# Antibody Fv design against a Caulobacter RelE/ParE family toxin

The target was a type II toxin-antitoxin system RelE/ParE family toxin from an unclassified Caulobacter.

Target sequence: MSFTVSVSARAQTDVRRLDVQLSAHSPRAAARLGLLLENALDSLVEAPMRGRLVGRTAREINIPFGRSGYIIRYRVSGRRVIVTRIWHGLEDREP

Starting heavy (HC) and light (LC) chains, each numbered sequentially: VH: EVQLLESGGGLVQPGGSLRLSCAASGFDLKYFRMAWVRQAPGKGLEWVSLLMVNFELGYYADSVKGRFTISRDNSKNTLFLQMNRLRVEDTAVYFCVRGNPSDPFAFELWGRGTLVTVSS VL: DIQMTQSPSTLSASVGDRVTMTCRASQTIEDDLAWYQQKPGKAPKLLIYQASNLHSGIPSRFSGSGSGTEFTLTISSLQPDDVATYYCQQSDNLITFGLGTKVEIK

Folding the sequences together gives this model.
């Protein structure tokens, strides 16, 4: 069973902020993070339930990267996976 | 047939702007890492910009950062490069390129290129 | 930035010769290296990716080797169709091309 993955406007804003922060210190690391995040989304096409359940339909996956990594929050609705938020593992998470 | 076709090049004065387009046919560009590579007349290849697949996140060479913006319109299957505050050193043929599925930073498909001339 | 140095800048050889050109990175790039062939007035063509993998449709006389900072493209028996400029490209930190090696026939 194949799912479609989309990235919400809020998650697009999240990733831009994270990319700007990381690029200021290491453009190489930012490019590698971008690839890791996209590979994680590709995995959700085939395994949408791999993430830890954190609400009724909300799930999270942790992406190891450096000391703290990054967190992708998504939800599954029908055959759709919708990425809703992306955070650095050490930051305060806003709803 | 799988193809990339660039357009929008031309003659522009320093400080001006151009928008390049790259029409993809035979595949959906939204599934591929897309990029722009340029070549000044008689010179080598220079990477300009890269657009990621799922995120609207562009990466840029230092020489164009802040002046150029890569984007796409999936409904038109078209990649864009908005070029602002153009300089003489931006004069080049601009190629639209698609990454290889096995190595997304190895560019297997190239357009024919579109010439941008920045001259006073 | 990672600088890519190609040598020689121009290489002349006879048909049938074994031709070797090199690409050196200013820091390790593991195997994140590609080779391209470009003929005048044409777009580049991918030959080799990940240092040593031959791209689909490329003749087996082309081969790539190396890792870390030193890389080699070899043409085992030069053909007239191989007259071109060859570029290496790293993708370990963003993307950088070398300046190219122009291959000519004597």

All structures and binding effects described here were predicted by computation, not measured.

## Round 1: HC E56G

With HC E56G in CDR-H2, the modelled complex seemed more loosely bound. HC E56 had formed a salt bridge with target R16 and met target Q12 through packing and a backbone hydrogen bond. The variant could not be placed reliably, but glycine would remove the side-chain contacts and might make the loop floppier.

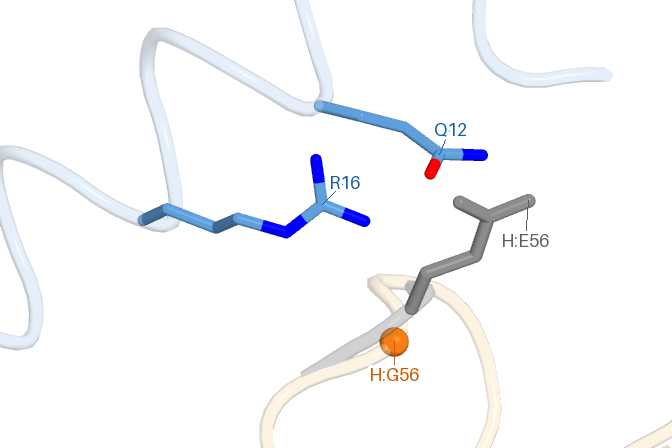
HC E56G near target Q12 and R16, with the old side chain gray, the new one orange and target residues blue. These views use one predicted model apiece and draw its polar contacts as dashes; only those that persist from model to model count as bonds in the text.

## Round 2: HC N54I and LC L94D

In terms of predicted binding, HC N54I with LC L94D was a step backward from the parent sequence. HC N54 in CDR-H2 had made backbone hydrogen bonds to target Q12 and E38 and rested against L41. LC L94 in CDR-L3 had only grazed target P27 and A31. No dependable structure emerged, and either replacement could have been responsible.

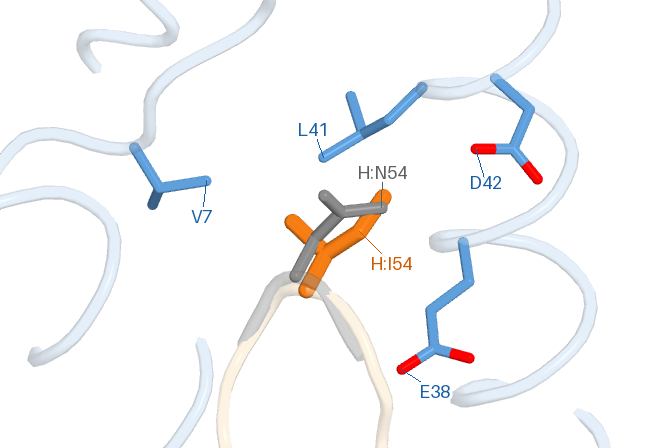
HC N54I beside target V7, E38, L41 and D42.

## Round 3: HC F55Y

HC F55Y in CDR-H2 was predicted to be detrimental to binding. HC F55 had nestled among target V7, V15, L37, E38, L41 and I86, with a backbone hydrogen bond to E38. The variant's position was uncertain, but this largely hydrophobic pocket may have had neither room nor a partner for a hydroxyl.

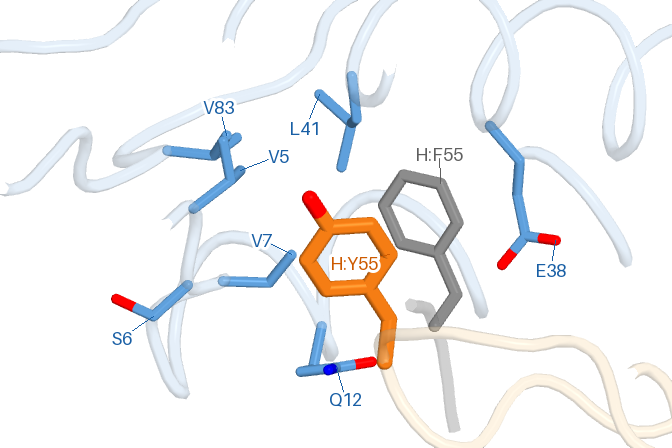
HC F55Y laid onto the earlier design's pose, near target V5, V7, Q12, E38, L41 and V83.

## Round 4: HC E56Q and Y59P

For the HC E56Q and Y59P variant, the computed affinity declined. Both positions lay in CDR-H2, and their new contacts could not be established. Glutamine lacked the charge that had paired HC E56 with target R16. Proline could not reproduce the hydrogen bond from HC Y59 to target D19, and might also have disturbed its packing on A31.

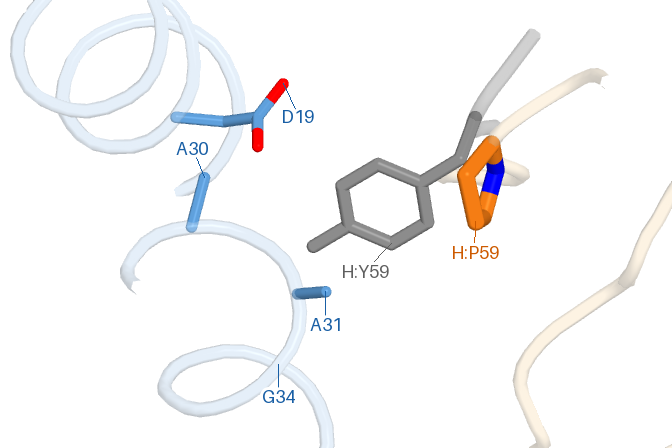
HC Y59P near target D19, A30, A31 and G34.

## Round 5: LC L94F

The LC L94F variant was expected to lose affinity for the target. The leucine had made only glancing contact with target P27 and A31. A rigid ring may have fitted this edge poorly, although no trustworthy model was available to show it.

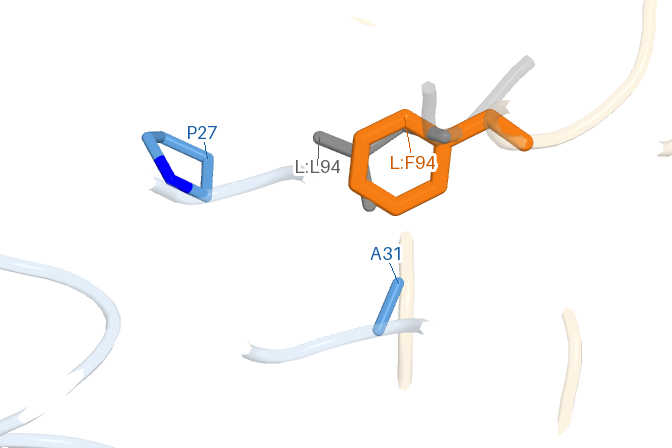
LC L94F beside target P27 and A31.

## Round 6: HC F55M and Y59H

With HC F55M and Y59H present, the binder's hold was predicted to loosen. The binding mode was again unresolved. Methionine put a flexible chain where a ring had filled the target pocket, and the shorter histidine may not have reached target D19. Their effects could not be separated.

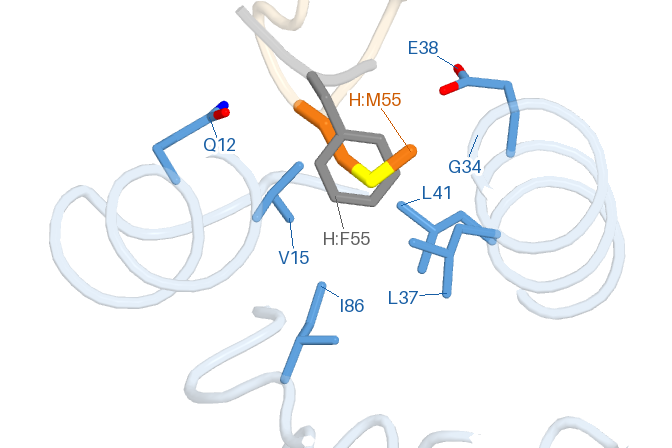
HC F55M among target V15, L37, E38, L41 and I86.

## Round 7: HC F55L and P101R

With HC F55L and P101R, the modelled complex seemed much more tightly bound, and this became the parent sequence. HC L55 gave up target V7 and I86 but kept V15, L37, E38 and L41, including the backbone hydrogen bond. Neither proline nor arginine at HC 101, in CDR-H3, engaged the target consistently.

Elsewhere, HC R33 gained a hydrogen bond to target N39 and a salt bridge with D42, and HC N54 also hydrogen-bonded to D42. HC M52 left target G34, and HC Y59 lost its bond to D19. The loops may have settled differently against the target helix, but neither replacement could be credited alone.

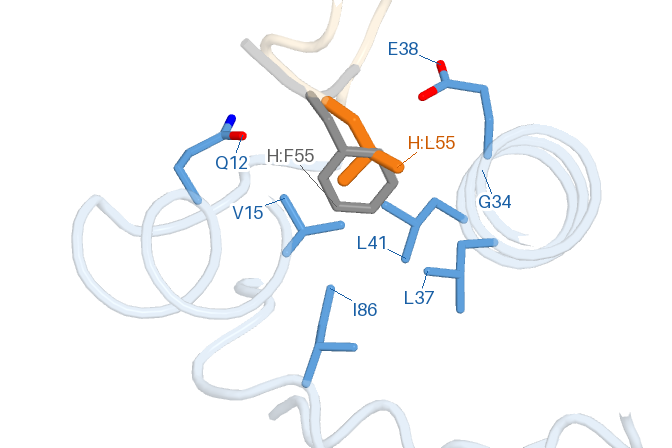
HC F55L among target V15, L37, E38, L41 and I86.

## Round 8: HC L57P and F105D

In terms of predicted binding, HC L57P with F105D was a large step backward. HC L57 in CDR-H2 had covered target V15, R16 and D19, whereas proline only skimmed Q12 and V15. Aspartate at HC 105, in CDR-H3, lost the packing on target L35, and HC L55 slipped away from V15. Stripping hydrophobic cover from two patches probably explained the loss.

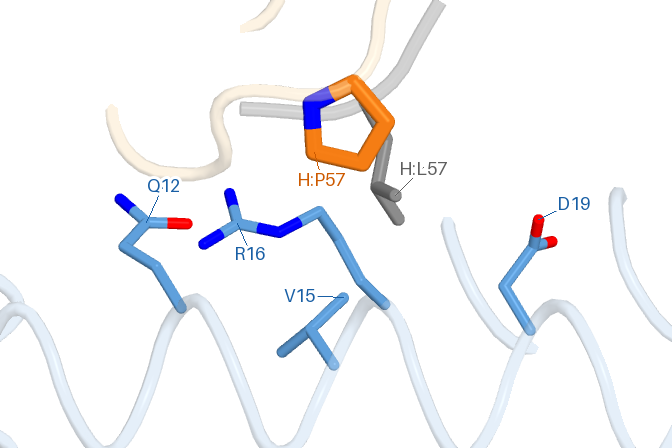
HC L57P near target Q12, V15, R16 and D19.

## Round 9: HC M52L

HC M52L in CDR-H2 was predicted to benefit binding and was carried forward. Methionine had lain against target L35 and E38, while leucine kept only E38. HC N54 also lost a hydrogen bond to target E38, and HC L57 lost its packing on V15. These contacts did not explain the gain, although a less flexible side chain might cost less to immobilize.

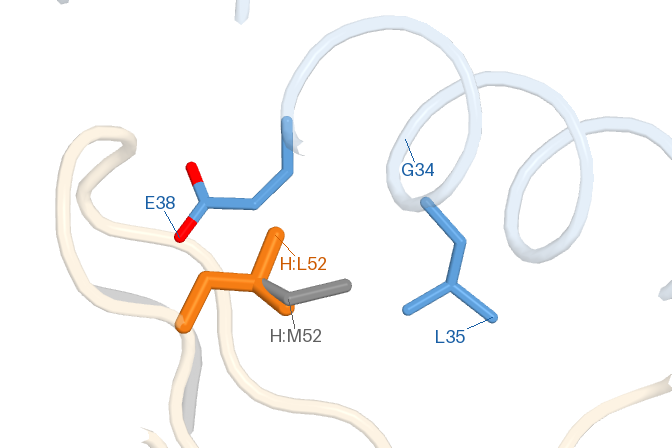
HC M52L beside target G34, L35 and E38.

## Round 10: HC N54L and E56L

For the HC N54L and E56L variant, the computed affinity held roughly steady, so the parent sequence stayed. Both leucines preserved the backbone hydrogen bonds. HC L54 packed on target D42 instead of hydrogen-bonding to it, and left off packing on E38. Salt bridges from HC 56 to target R16 and from HC R33 to D42 disappeared, while HC L57 regained V15. Nonpolar contact may have offset the polar losses.

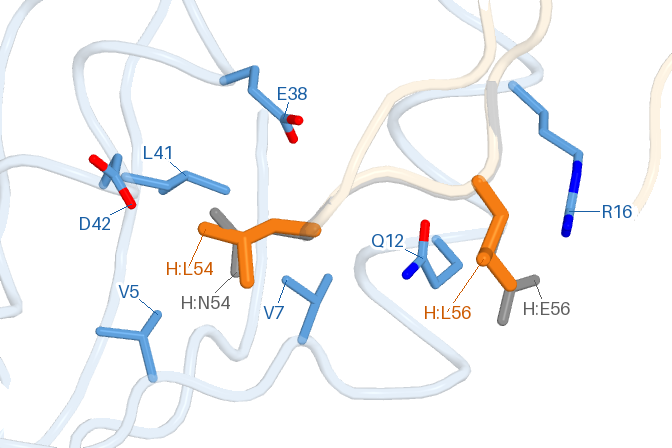
HC N54L and E56L near target Q12, R16, E38, L41 and D42.

## Round 11: HC V53I

The HC V53I variant was expected to lose much of its affinity. Isoleucine kept this CDR-H2 position's backbone hydrogen bond to target E38 and added packing on that residue. The contacts offered no explanation for such a large drop, and showed that touching more of the target need not help.

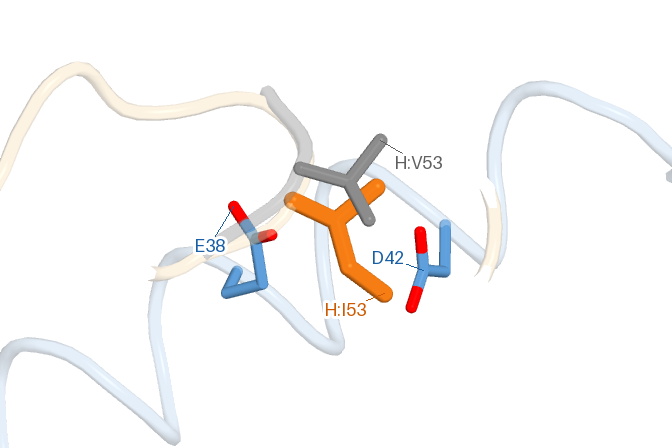
HC V53I beside target E38 and D42.

## Round 12: HC N54Q and LC D92N

With HC N54Q and LC D92N present, the binder's hold was predicted to loosen greatly. HC Q54 kept the asparagine's contacts and reached target V5, but neighboring HC E56 lost its packing and backbone bond to Q12. In CDR-L3, LC N92 retained a backbone hydrogen bond to target R32 but could not form the salt bridge. The missing charge and a shifted CDR-H2 were both plausible causes.

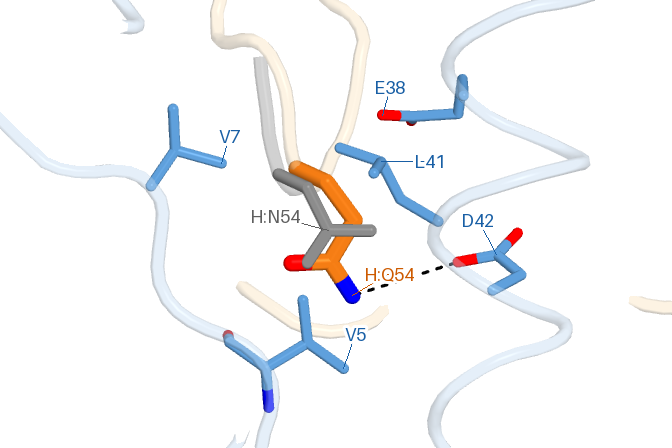
HC N54Q near target V5, V7, E38, L41 and D42.

## Round 13: HC S102L and LC N93D

With HC S102L and LC N93D, the modelled complex seemed about as tightly bound, and neither was kept. HC 102 in CDR-H3 had no lasting target contact before or after. LC N93 in CDR-L3 had brushed target R28 and R32, whereas aspartate formed salt bridges with both and packed on R32. The cost of taking these charges out of water may have cancelled the benefit.

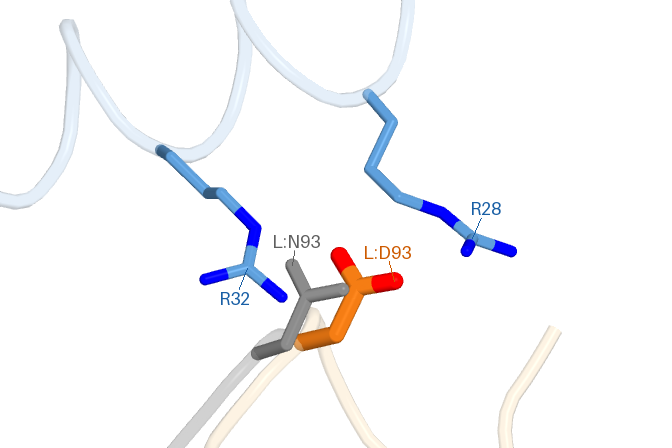
LC N93D beside target R28 and R32.

## Round 14: HC L50I and F105I

In terms of predicted binding, HC L50I with F105I was neither a clear gain nor a loss, and was not adopted. HC 50 in CDR-H2 lost its faint contact with target L35, but HC I105 packed there as phenylalanine had, suggesting that a ring was not essential. HC Y59 gained a hydrogen bond to target D19 and packing on G34, and HC D103 bonded to N39, without net benefit.

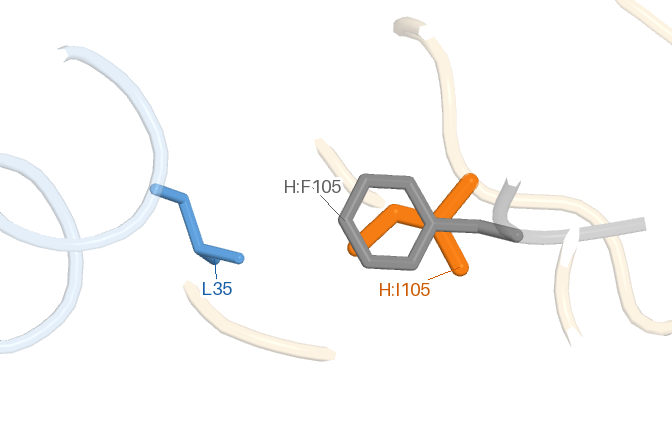
HC F105I beside target L35.

## Round 15: HC R33N and V53Y

HC R33N with V53Y was predicted to be detrimental to binding. HC N33 in CDR-H1 lost the arginine's bonds to target N39 and D42 and merely grazed E38. HC Y53 lost the backbone bond to target E38, instead packing on E38 and D42 and hydrogen-bonding to D42.

HC N54 switched a hydrogen bond from target D42 to E38, HC L52 and L55 reached G34, and HC E56 came off Q12. The tyrosine may have displaced the loop, though its effect was not isolated.

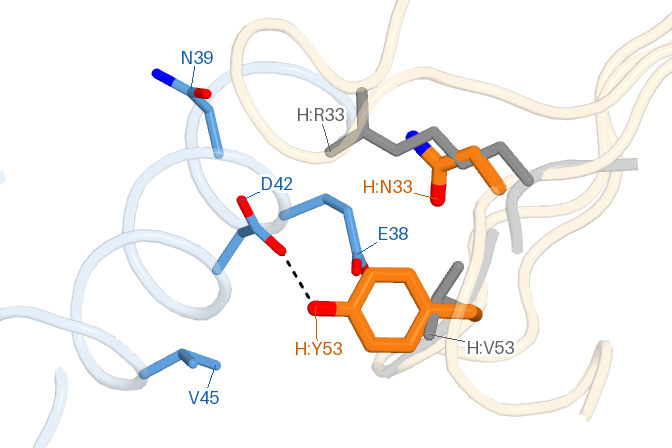
HC V53Y and R33N near target E38, N39, D42 and V45.

## Round 16: HC L50F

For the HC L50F variant, the computed affinity was essentially unchanged, and the parent sequence stayed. The ring turned a marginal contact with target L35 into proper packing, and HC L52 reached G34. However, HC R33 lost its bonds to target N39 and D42, and HC N54 stopped packing on E38. The gains and losses apparently balanced.

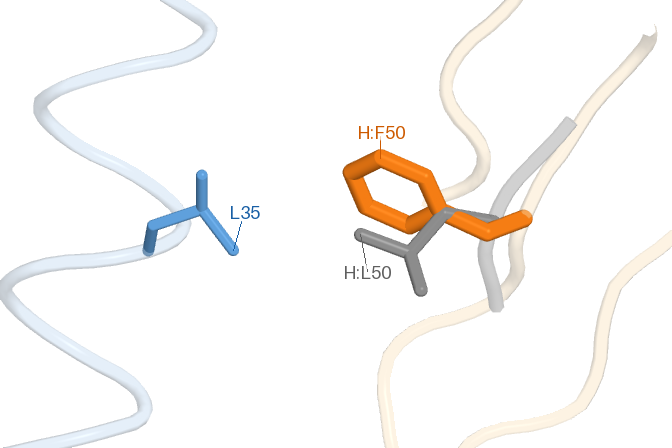
HC L50F beside target L35.

## Round 17: HC R101V and LC L94D

The HC R101V and LC L94D variant was expected to lose considerable affinity. HC R101 had lightly touched target V45, and LC L94 now rested on A31 in the parent sequence. Neither new residue held a contact, although HC L52 gained target G34 and HC L57 gained V15. Aspartate probably suited the nonpolar A31 surface poorly, consistent with round 2, but the arginine's removal could also have mattered.

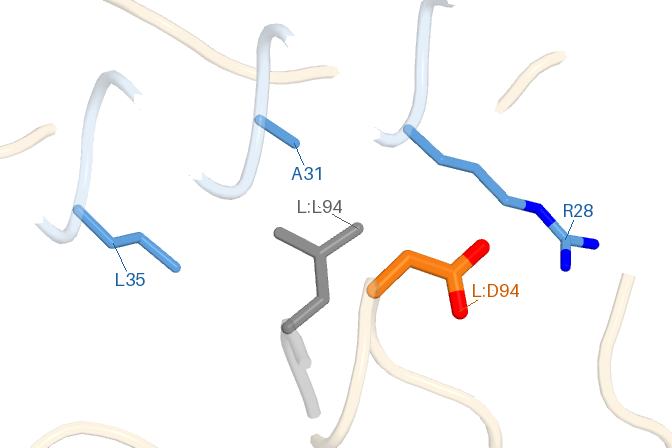
LC L94D near target R28, A31 and L35.

## Round 18: HC R33N and N54L

With HC R33N and N54L present, the binder's hold was predicted to tighten, and both were kept. HC N33 again gave up the bonds to target N39 and D42 and only skimmed E38. HC L54 lost the side-chain hydrogen bond to target D42, but packed on V5, E38, L41 and D42 while retaining the backbone bonds to Q12 and E38.

HC L55 gained target G34, HC L57 gained V15 and HC F105 gained E38, while HC E56 lost its backbone bond to Q12. Broader packing seemed to outweigh the polar losses. Neither replacement had helped with its earlier partner, so the credit belonged to the pair.

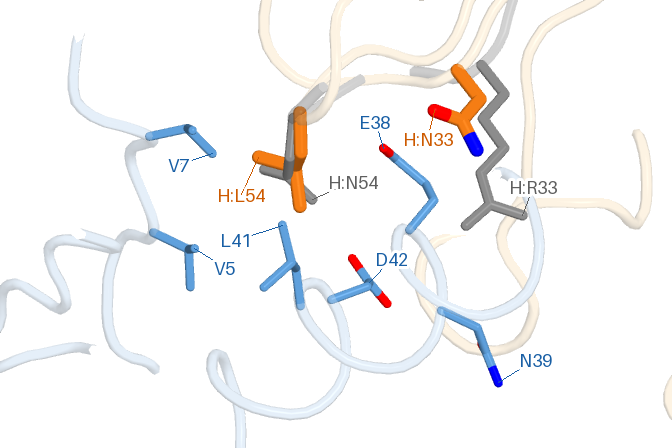
HC N54L and R33N near target V5, E38, N39, L41 and D42.

## The best design

The round 18 design was the best overall, with a confidently modelled interface and far better predicted binding than the start. It carried HC R33N, M52L, N54L, F55L and P101R, with the LC unchanged.

Final sequence: VH: EVQLLESGGGLVQPGGSLRLSCAASGFDLKYFNMAWVRQAPGKGLEWVSLLLVLLELGYYADSVKGRFTISRDNSKNTLFLQMNRLRVEDTAVYFCVRGNRSDPFAFELWGRGTLVTVSS VL: DIQMTQSPSTLSASVGDRVTMTCRASQTIEDDLAWYQQKPGKAPKLLIYQASNLHSGIPSRFSGSGSGTEFTLTISSLQPDDVATYYCQQSDNLITFGLGTKVEIK

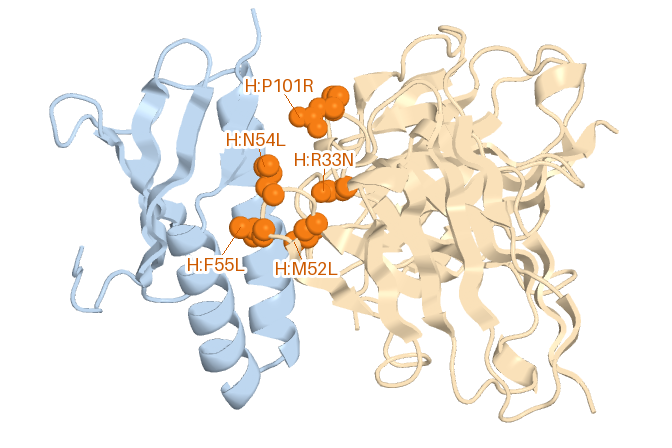
The final complex, with the target pale blue, the binder pale orange and side chains that differ from the start as orange spheres.

## What the predictions favor

The predictions favored a leucine-rich CDR-H2 against the target's helices. HC L54 and L55 covered the surface around target V5, V15, L37 and L41, HC L52 rested on E38, and HC L57 covered V15 and D19. Backbone hydrogen bonds from HC 53, 54 and 55 to target E38 anchored the loop, with valine preferred at HC 53.

Around this core, the models favored nonpolar side chains at HC 105 for target L35 and at LC 94 for A31, with HC Y59 touching both. Acidic residues met the target's arginines: HC E56 at R16, LC D92 at R32 and framework LC D1 at R28. Salt bridges were not automatically useful, since those from LC D93 brought no clear gain and the one from HC R33 was dispensable. HC R101 was worth retaining, although its role remained unclear.

The clearest replacements to avoid were HC V53I, F55Y and E56G, and LC L94F, each of which weakened predicted binding on its own. Proline at HC 57 or 59, aspartate at HC 105 or LC 94, tyrosine at HC 53 and loss of the LC D92 charge also looked unfavorable, though they were tested only in pairs.